# Shaping a minibinder for a RING-type domain-containing protein

The target is a RING-type domain-containing protein from Bacteroidota.

Target sequence: MCAKSEEKIACPHCQWEPDGGQYWRCDCGFVWDTFSTGAICPACQKRHKYTMCPTCSKVSLHIDWYHNPIDLEIETLLEEVVVVPKTTRR

Starting binder: GKKLSKEQLEELGDRATEIVIKHPKIPAIWIFERLFDKLRKRGYENNVDEILRRFEARLKEMAKKGEVSPEEMRKAFREAVSEVMKEEAAQ

Computed backbone of the complex, before any changes:
């Protein structure tokens, strides 16, 4: 049973990799490892679009920590669905 | 004016669900939000914020009952699109 590939998760600015520590605080006061829940506070369910790096203090979009493994995939589907007529693509 | 059809939005949601499956550590809502951000940047005027809001609400309700399957995710998105577009047509 091959382990599924894990997303490389690292700060977009300084490349620091989360280590399981609980460095993020919600407005409601709850502190947790934001990467264990995908930036959703377990206490109040608030969705945190931005994530501050505890090492360099810079803020970036949470999804950018996953090093854009999906941007090319999304742009490809947009081209195929929106730009290319279906009669020539499936 | 630049608006995608219901069928195009539904196909985008079906295809985005496949991306969610490939990236299990990224919550689905962030993948769909990124898709809609790119639609906005391309100038599409669909009410994607309302679609996302309804989709997220449906996902949260389904997750209370257990894991959300890919088929359930596709259905939730299609229903969110249908609701928003029906309301827009009525205005």
């Amino acid at each position: 049973m091959c382990a599924k590939s894990e997303e490389k998760i690292a700060c977009p600015h300084c490349q620091w990799e989360p280590d399981g520590g609980q460095y993020w605080r919600c407005d409601c006061g709850f502190v947790w490892d934001t990467f264990s829940t995908g930036a959703i506070c377990p206490a109040c369910q608030k969705r945190h679009k931005y994530t501050m790096c505890p090492t360099c203090s810079k803020v970036s979009l949470h999804i950018d920590w996953y090093h854009n493994p999906i941007d090319l995939e999304i742009e490809t589907l947009l081209e195929e669905v929106v730009v290319v007529p279906k009669t020539t693509r499936r | 004016g630049k608006k995608l059809s219901k069928e195009q939005l539904e196909e985008l949601g079906d295809r985005a669900t496949e991306i969610v499956i490939k990236h299990p550590k990224i919550p689905a809502i962030w993948i769909f939000e990124r898709l809609f951000d790119k639609l906005r940047k391309r100038g599409y005027e669909n009410n994607v914020d309302e679609i996302l809001r309804r989709f997220e609400a449906r996902l949260k309700e389904m997750a209370k009952k257990g894991e959300v399957s890919p088929e359930e995710m596709r259905k939730a998105f299609r229903e969110a699109v249908s609701e928003v577009m029906k309301e827009e047509a009525a205005q």

All structures and binding outcomes here are computed predictions, not experimental measurements.

## Round 1

How does the starting binder fare with I29V, E33I, K38R and E56D?

Prediction: It is less likely to bind, by the model, and the start remains the running best. Binder V29, R38 and D56 keep similar contacts, but I33 cannot form glutamate's salt bridges to target R47 and K49. Losing that charge pairing may contribute.

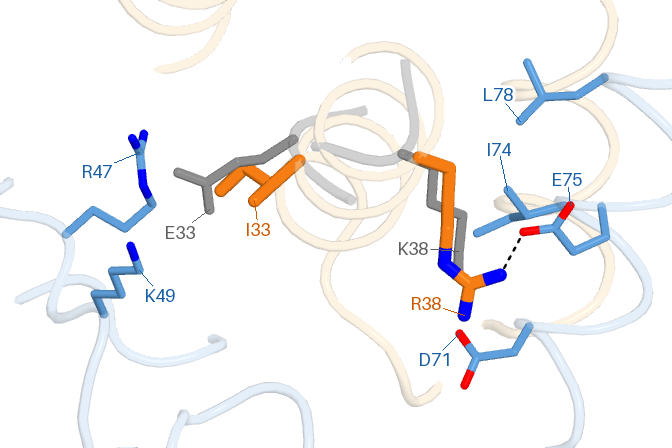
K38R and E33I near target R47, K49, D71 and E75, with old side chains gray, new ones orange and target residues blue. In every panel, a dashed line is a polar contact in that particular model; only those that persist from model to model count as bonds in the text.

## Round 2

What do A16L and K41A do?

Prediction: Together they make binding more likely, by the model, and both carry forward. In the binder's first helix, A16 only grazes target L77, whereas leucine packs against it, plausibly burying more nonpolar surface. Binder position 41 has no lasting target contact either way, though neither substitution is tested alone.

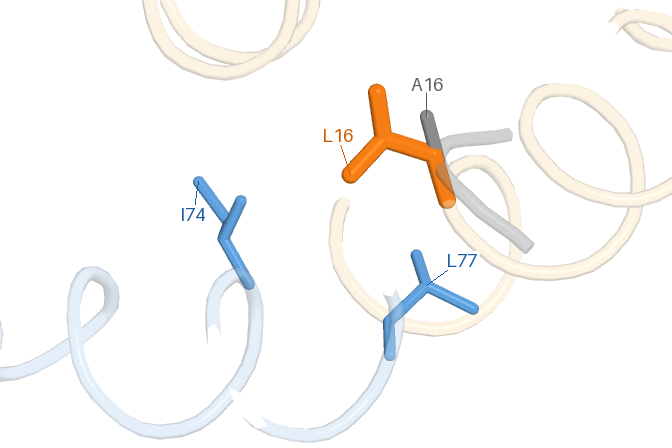
A16L beside target I74 and L77.

## Round 3

What follows from L16A, I19W, E33Q and D37A?

Prediction: Binding becomes far less likely, by the model, with no reliable placement of the binder. In the running best, L16 and I19 rest on target L77, E73 and I74, while E33 and D37 pair with target R47 and K49. Removing those charges while reshaping the nonpolar face may undermine both patches.

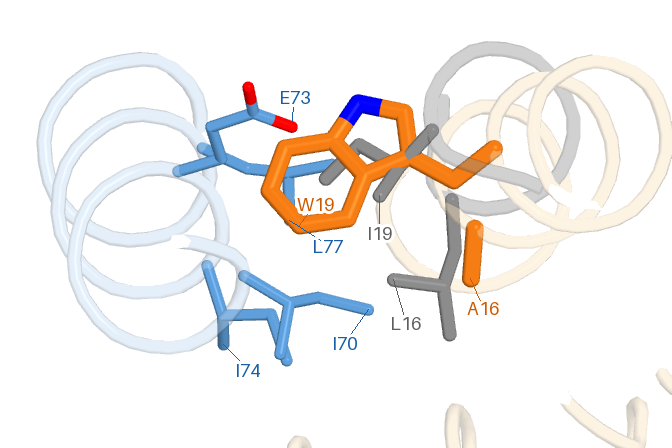
I19W and L16A near target I70, E73, I74 and L77.

## Round 4

How do R15K and W30Y compare with the running best?

Prediction: The variant is about as likely to bind, by the model, and is not kept. Lysine preserves the salt bridge to target E80. On the binder's second helix, tyrosine retains tryptophan's hydrogen bond to the target G38 backbone and its packing against target R47, H62 and I63, suggesting an adequate substitute.

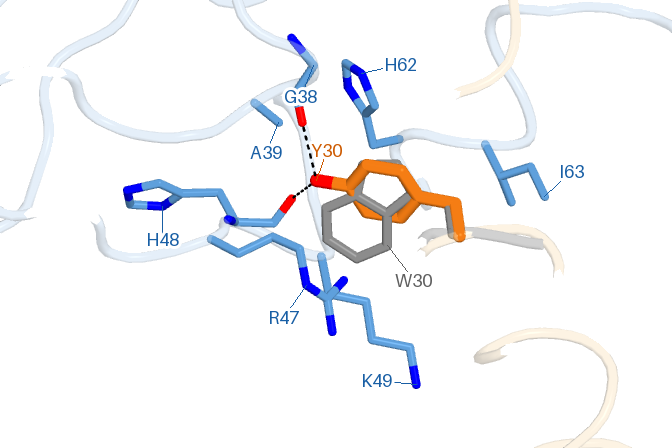
W30Y among target G38, R47, H48, H62 and I63.

## Round 5

What happens with L16R, K38Q and E56A?

Prediction: The model finds this design far less likely to bind and cannot settle on a complex. Binder K38 normally pairs with target D71 and E75, and binder E56 with target R47. Neutral replacements cannot make those salt bridges, and arginine at binder position 16 may suit target L77 poorly.

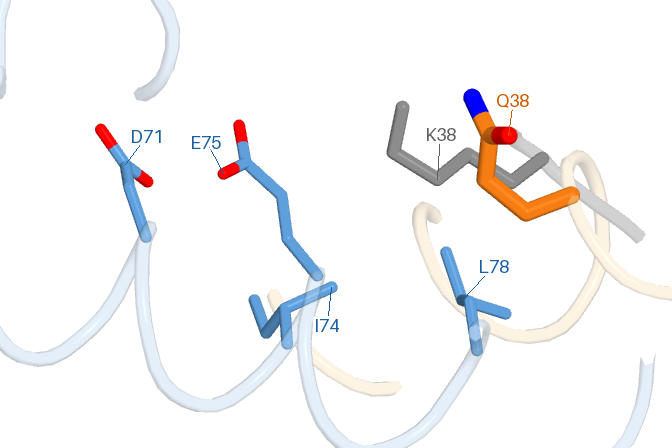
K38Q near target D71, I74, E75 and L78.

## Round 6

Where do E33W, K38H and E56K lead?

Prediction: The result is far less likely to bind, by the model, and its contacts are too uncertain to read. Binder E33 and E56, the acidic partners of target R47, give way to a bulky ring and a positive charge. Histidine, mostly neutral, is probably also a weak partner for target D71 and E75.

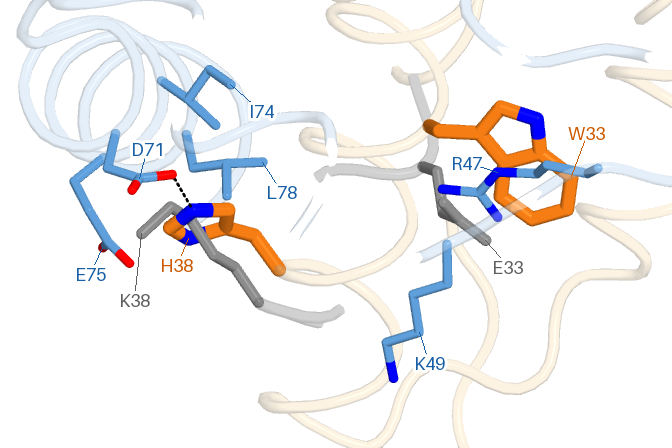
K38H and E33W near target R47, K49, D71 and E75.

## Round 7

What is the effect of I26H, L35M and L39D?

Prediction: By the model, binding is far less likely, and no dependable arrangement emerges. In the running best, loop residue I26 nestles against target I63, Y66, N68 and I70, while second-helix L35 and L39 cover target L78. Histidine and aspartate may be too polar for these largely hydrophobic surfaces.

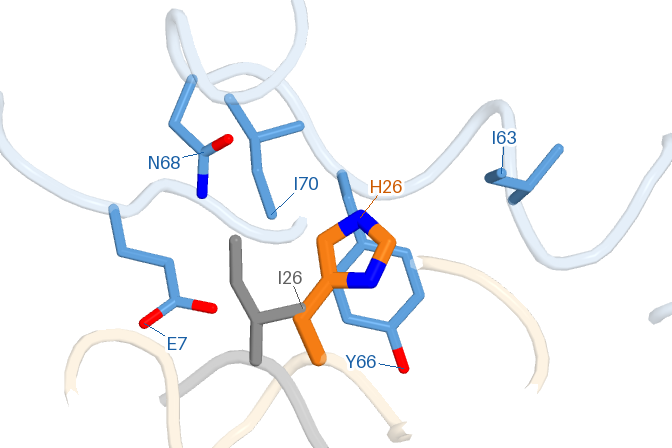
I26H beside target I63, Y66, N68 and I70.

## Round 8

How does the binder respond to I26R, W30N and K60R?

Prediction: It becomes far less likely to bind, by the model. Binder R26 gains a salt bridge to target E7 but leaves target I63, and binder N30 gives up most of tryptophan's packing. Binder R60 loses lysine's hydrogen bond to the target Q45 backbone. The new charge pair apparently cannot offset the combined changes.

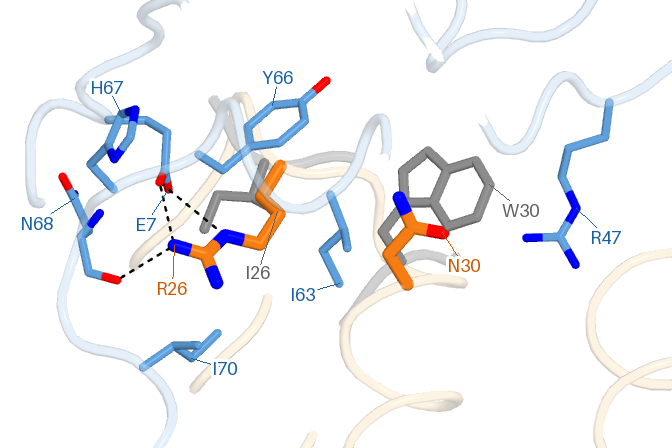
W30N and I26R near target E7, R47, I63 and Y66.

## Round 9

What comes of L35I, K38N and E56Q?

Prediction: This combination is less likely to bind, by the model. Binder I35 adds contact with target L77, but binder N38 loses the salt bridges to target D71 and E75. Binder Q56 offers target R47 a hydrogen bond in place of a salt bridge. Weaker charge pairing is a plausible cause.

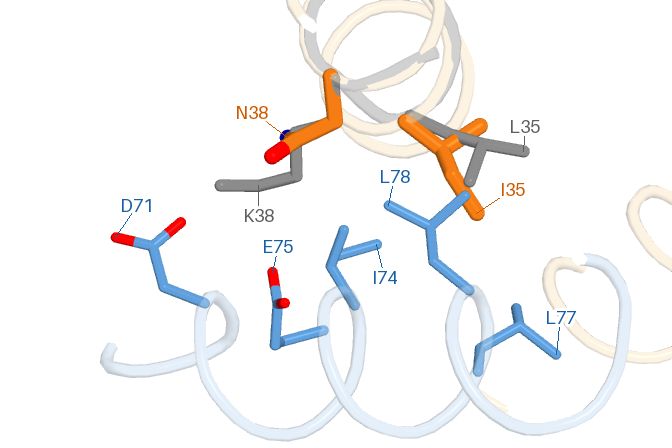
K38N and L35I along target D71, I74, E75, L77 and L78.

## Round 10

What if the binder carries W30N and A57E?

Prediction: The modelled likelihood of binding is about unchanged, so the running best stands. Of tryptophan's partners, binder N30 keeps only target I63, and binder position 57 stays off the interface. New salt bridges, from binder K22 and E33 to target E73 and K49 respectively, may compensate.

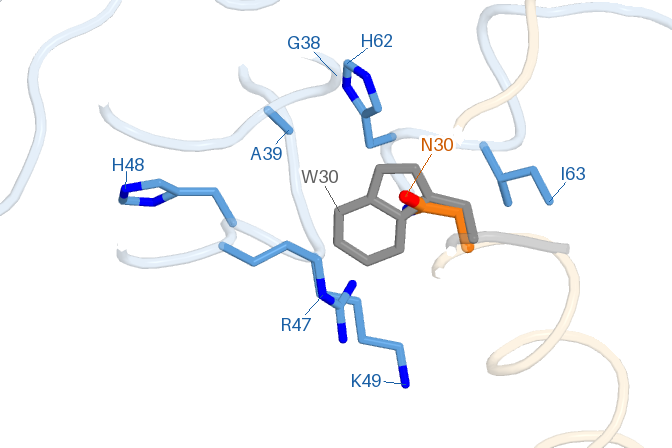
W30N among target G38, R47, K49, H62 and I63.

## Round 11

How do E10K, L52M and K60R play out?

Prediction: The design is more likely to bind, by the model, and becomes the running best. Binder K10 has no stable target contact, and position 52 still only brushes target R47. On the third helix, R60 rests against target Q45, losing lysine's hydrogen bond there and its contact with target I40. These contacts do not explain the gain.

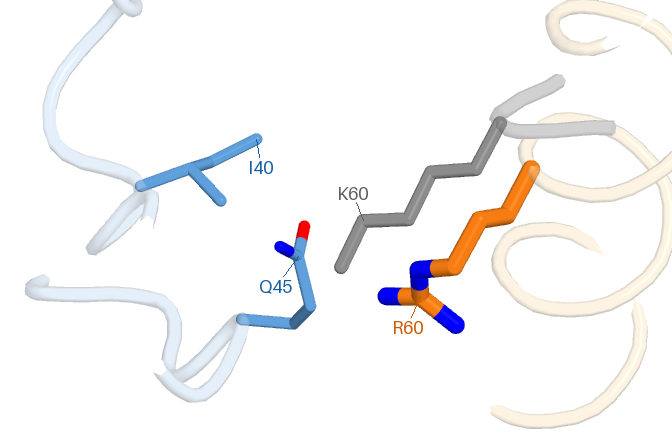
K60R beside target I40 and Q45.

## Round 12

What do K25Y, I29M, R34I and R60S bring?

Prediction: They leave the design far less likely to bind, by the model, with no trustworthy complex. Binder R34 ordinarily lies against target I63 and I74 while forming salt bridges with target D64 and D71. Isoleucine cannot supply that charge, a possible cause, though the other substitutions may contribute.

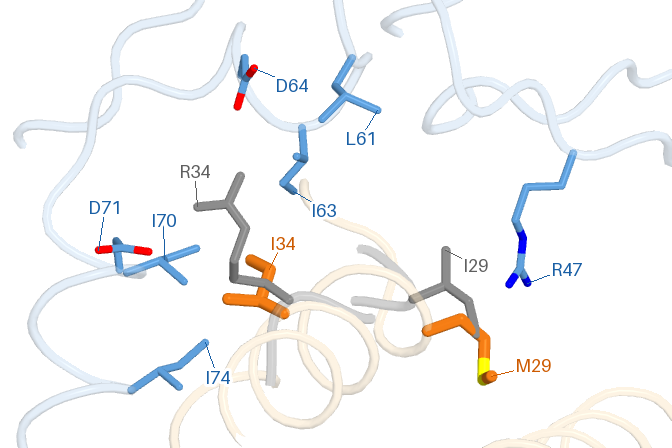
R34I and I29M near target R47, I63, D64, D71 and I74.

## Round 13

How does a variant with W30F, D37E, V48F and R60K fare?

Prediction: The model rates it about equally likely to bind, and it is not adopted. Binder F30 retains much of tryptophan's packing without the hydrogen bond to target G38. Binder E37 still pairs with target K49, binder K60 hydrogen-bonds to the target Q45 backbone, and binder F48 makes no lasting target contact.

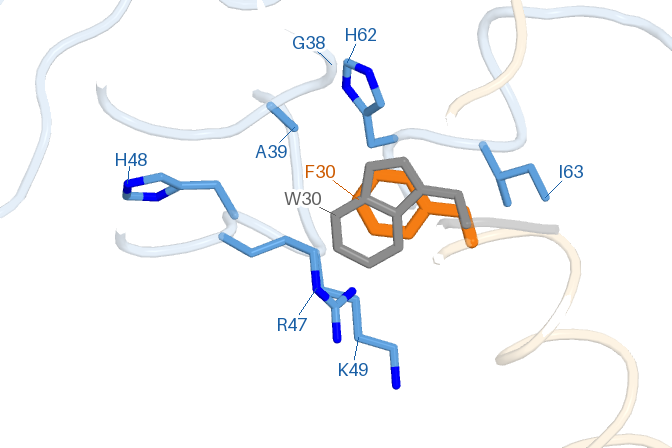
W30F among target G38, A39, R47, H62 and I63.

## Round 14

What results from I31N, E56H and R60N?

Prediction: Binding is far less likely, by the model. Binder N31 only skims target I70, where isoleucine had packed. Binder H56 trades the salt bridge with target R47 for contact with target I40, and binder N60 lets go of target Q45. Any of these losses could matter.

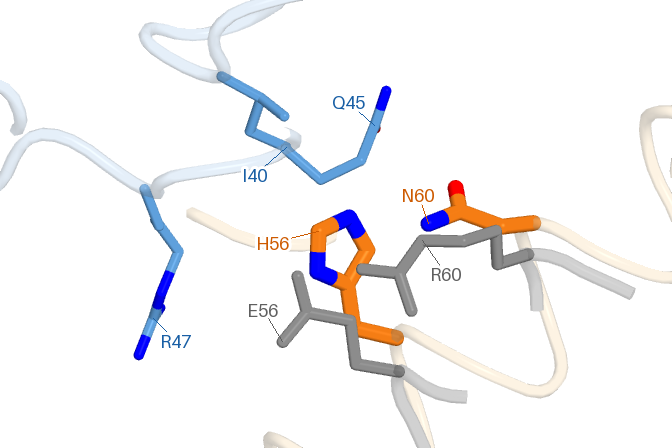
E56H and R60N near target I40, Q45 and R47.

## Round 15

Where do K6L, T17V, I21V and W30F leave the design?

Prediction: It is more likely to bind, by the model, and all four substitutions carry forward. Binder F30 lies against target A39, R47, K49, H62 and I63, while the three first-helix positions have no persistent target contact. Since W30F also appears in round 13 without a gain, the contacts alone do not explain this result.

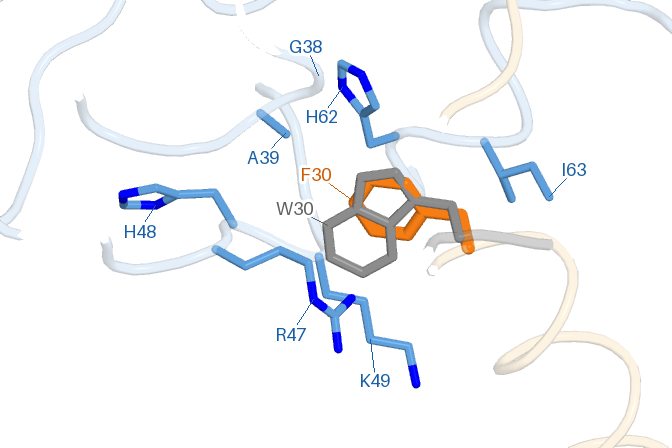
W30F beside target A39, R47, K49, H62 and I63.

## Round 16

What happens with R15K, L35M and E56R?

Prediction: By the model, the variant is far less likely to bind, so the running best stays. Binder K15 keeps the salt bridge to target E80, but binder M35 loses contact with target L78. Binder R56 puts a positive charge beside target R47, probably turning attraction into repulsion.

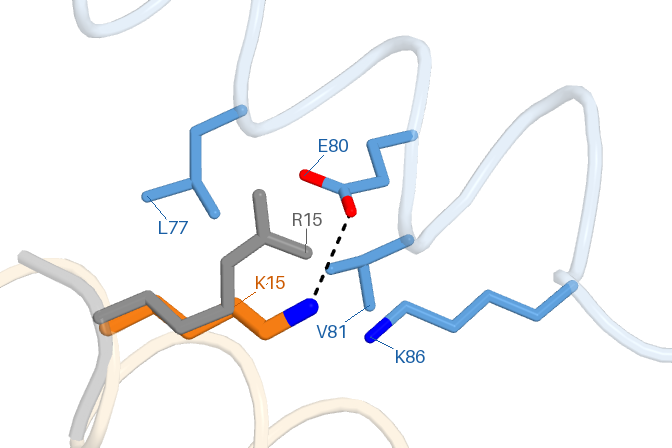
R15K near target L77, E80 and V81.

## What the predictions favor

The overall best comes from round 15 and carries K6L, E10K, A16L, T17V, I21V, W30F, K41A, L52M and K60R. By the model, it is far more likely to bind than the start, and its interface is confidently predicted.

Final binder: GKKLSLEQLKELGDRLVEIVVKHPKIPAIFIFERLFDKLRARGYENNVDEIMRRFEARLREMAKKGEVSPEEMRKAFREAVSEVMKEEAAQ

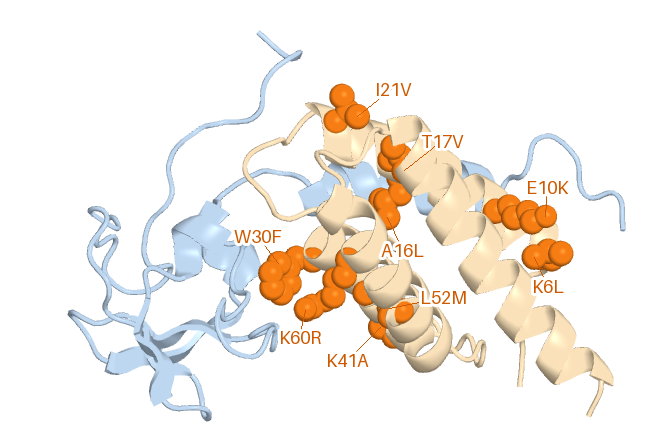
The final complex, with the target pale blue, the binder pale orange and side chains that differ from the start as orange spheres.

Because substitutions come in groups, each position's needs are inferred. The predictions favor nonpolar side chains at binder positions 12, 16, 19, 35 and 39 along target I74, L77 and L78, and at binder position 26 against target I63, Y66 and I70. Phenylalanine suits binder position 30, though tryptophan, tyrosine and, in one combination, asparagine are tolerated.

Around this packing, they favor complementary charges: acidic binder E33, D37 and E56 facing target R47 and K49, and basic binder R15, R34 and K38 facing target E80, D64, D71 and E75. They disfavor combinations that strip the charge from binder positions 33, 34, 38 or 56, make position 56 positive, or put polar side chains at positions 16, 26, 31 or 39.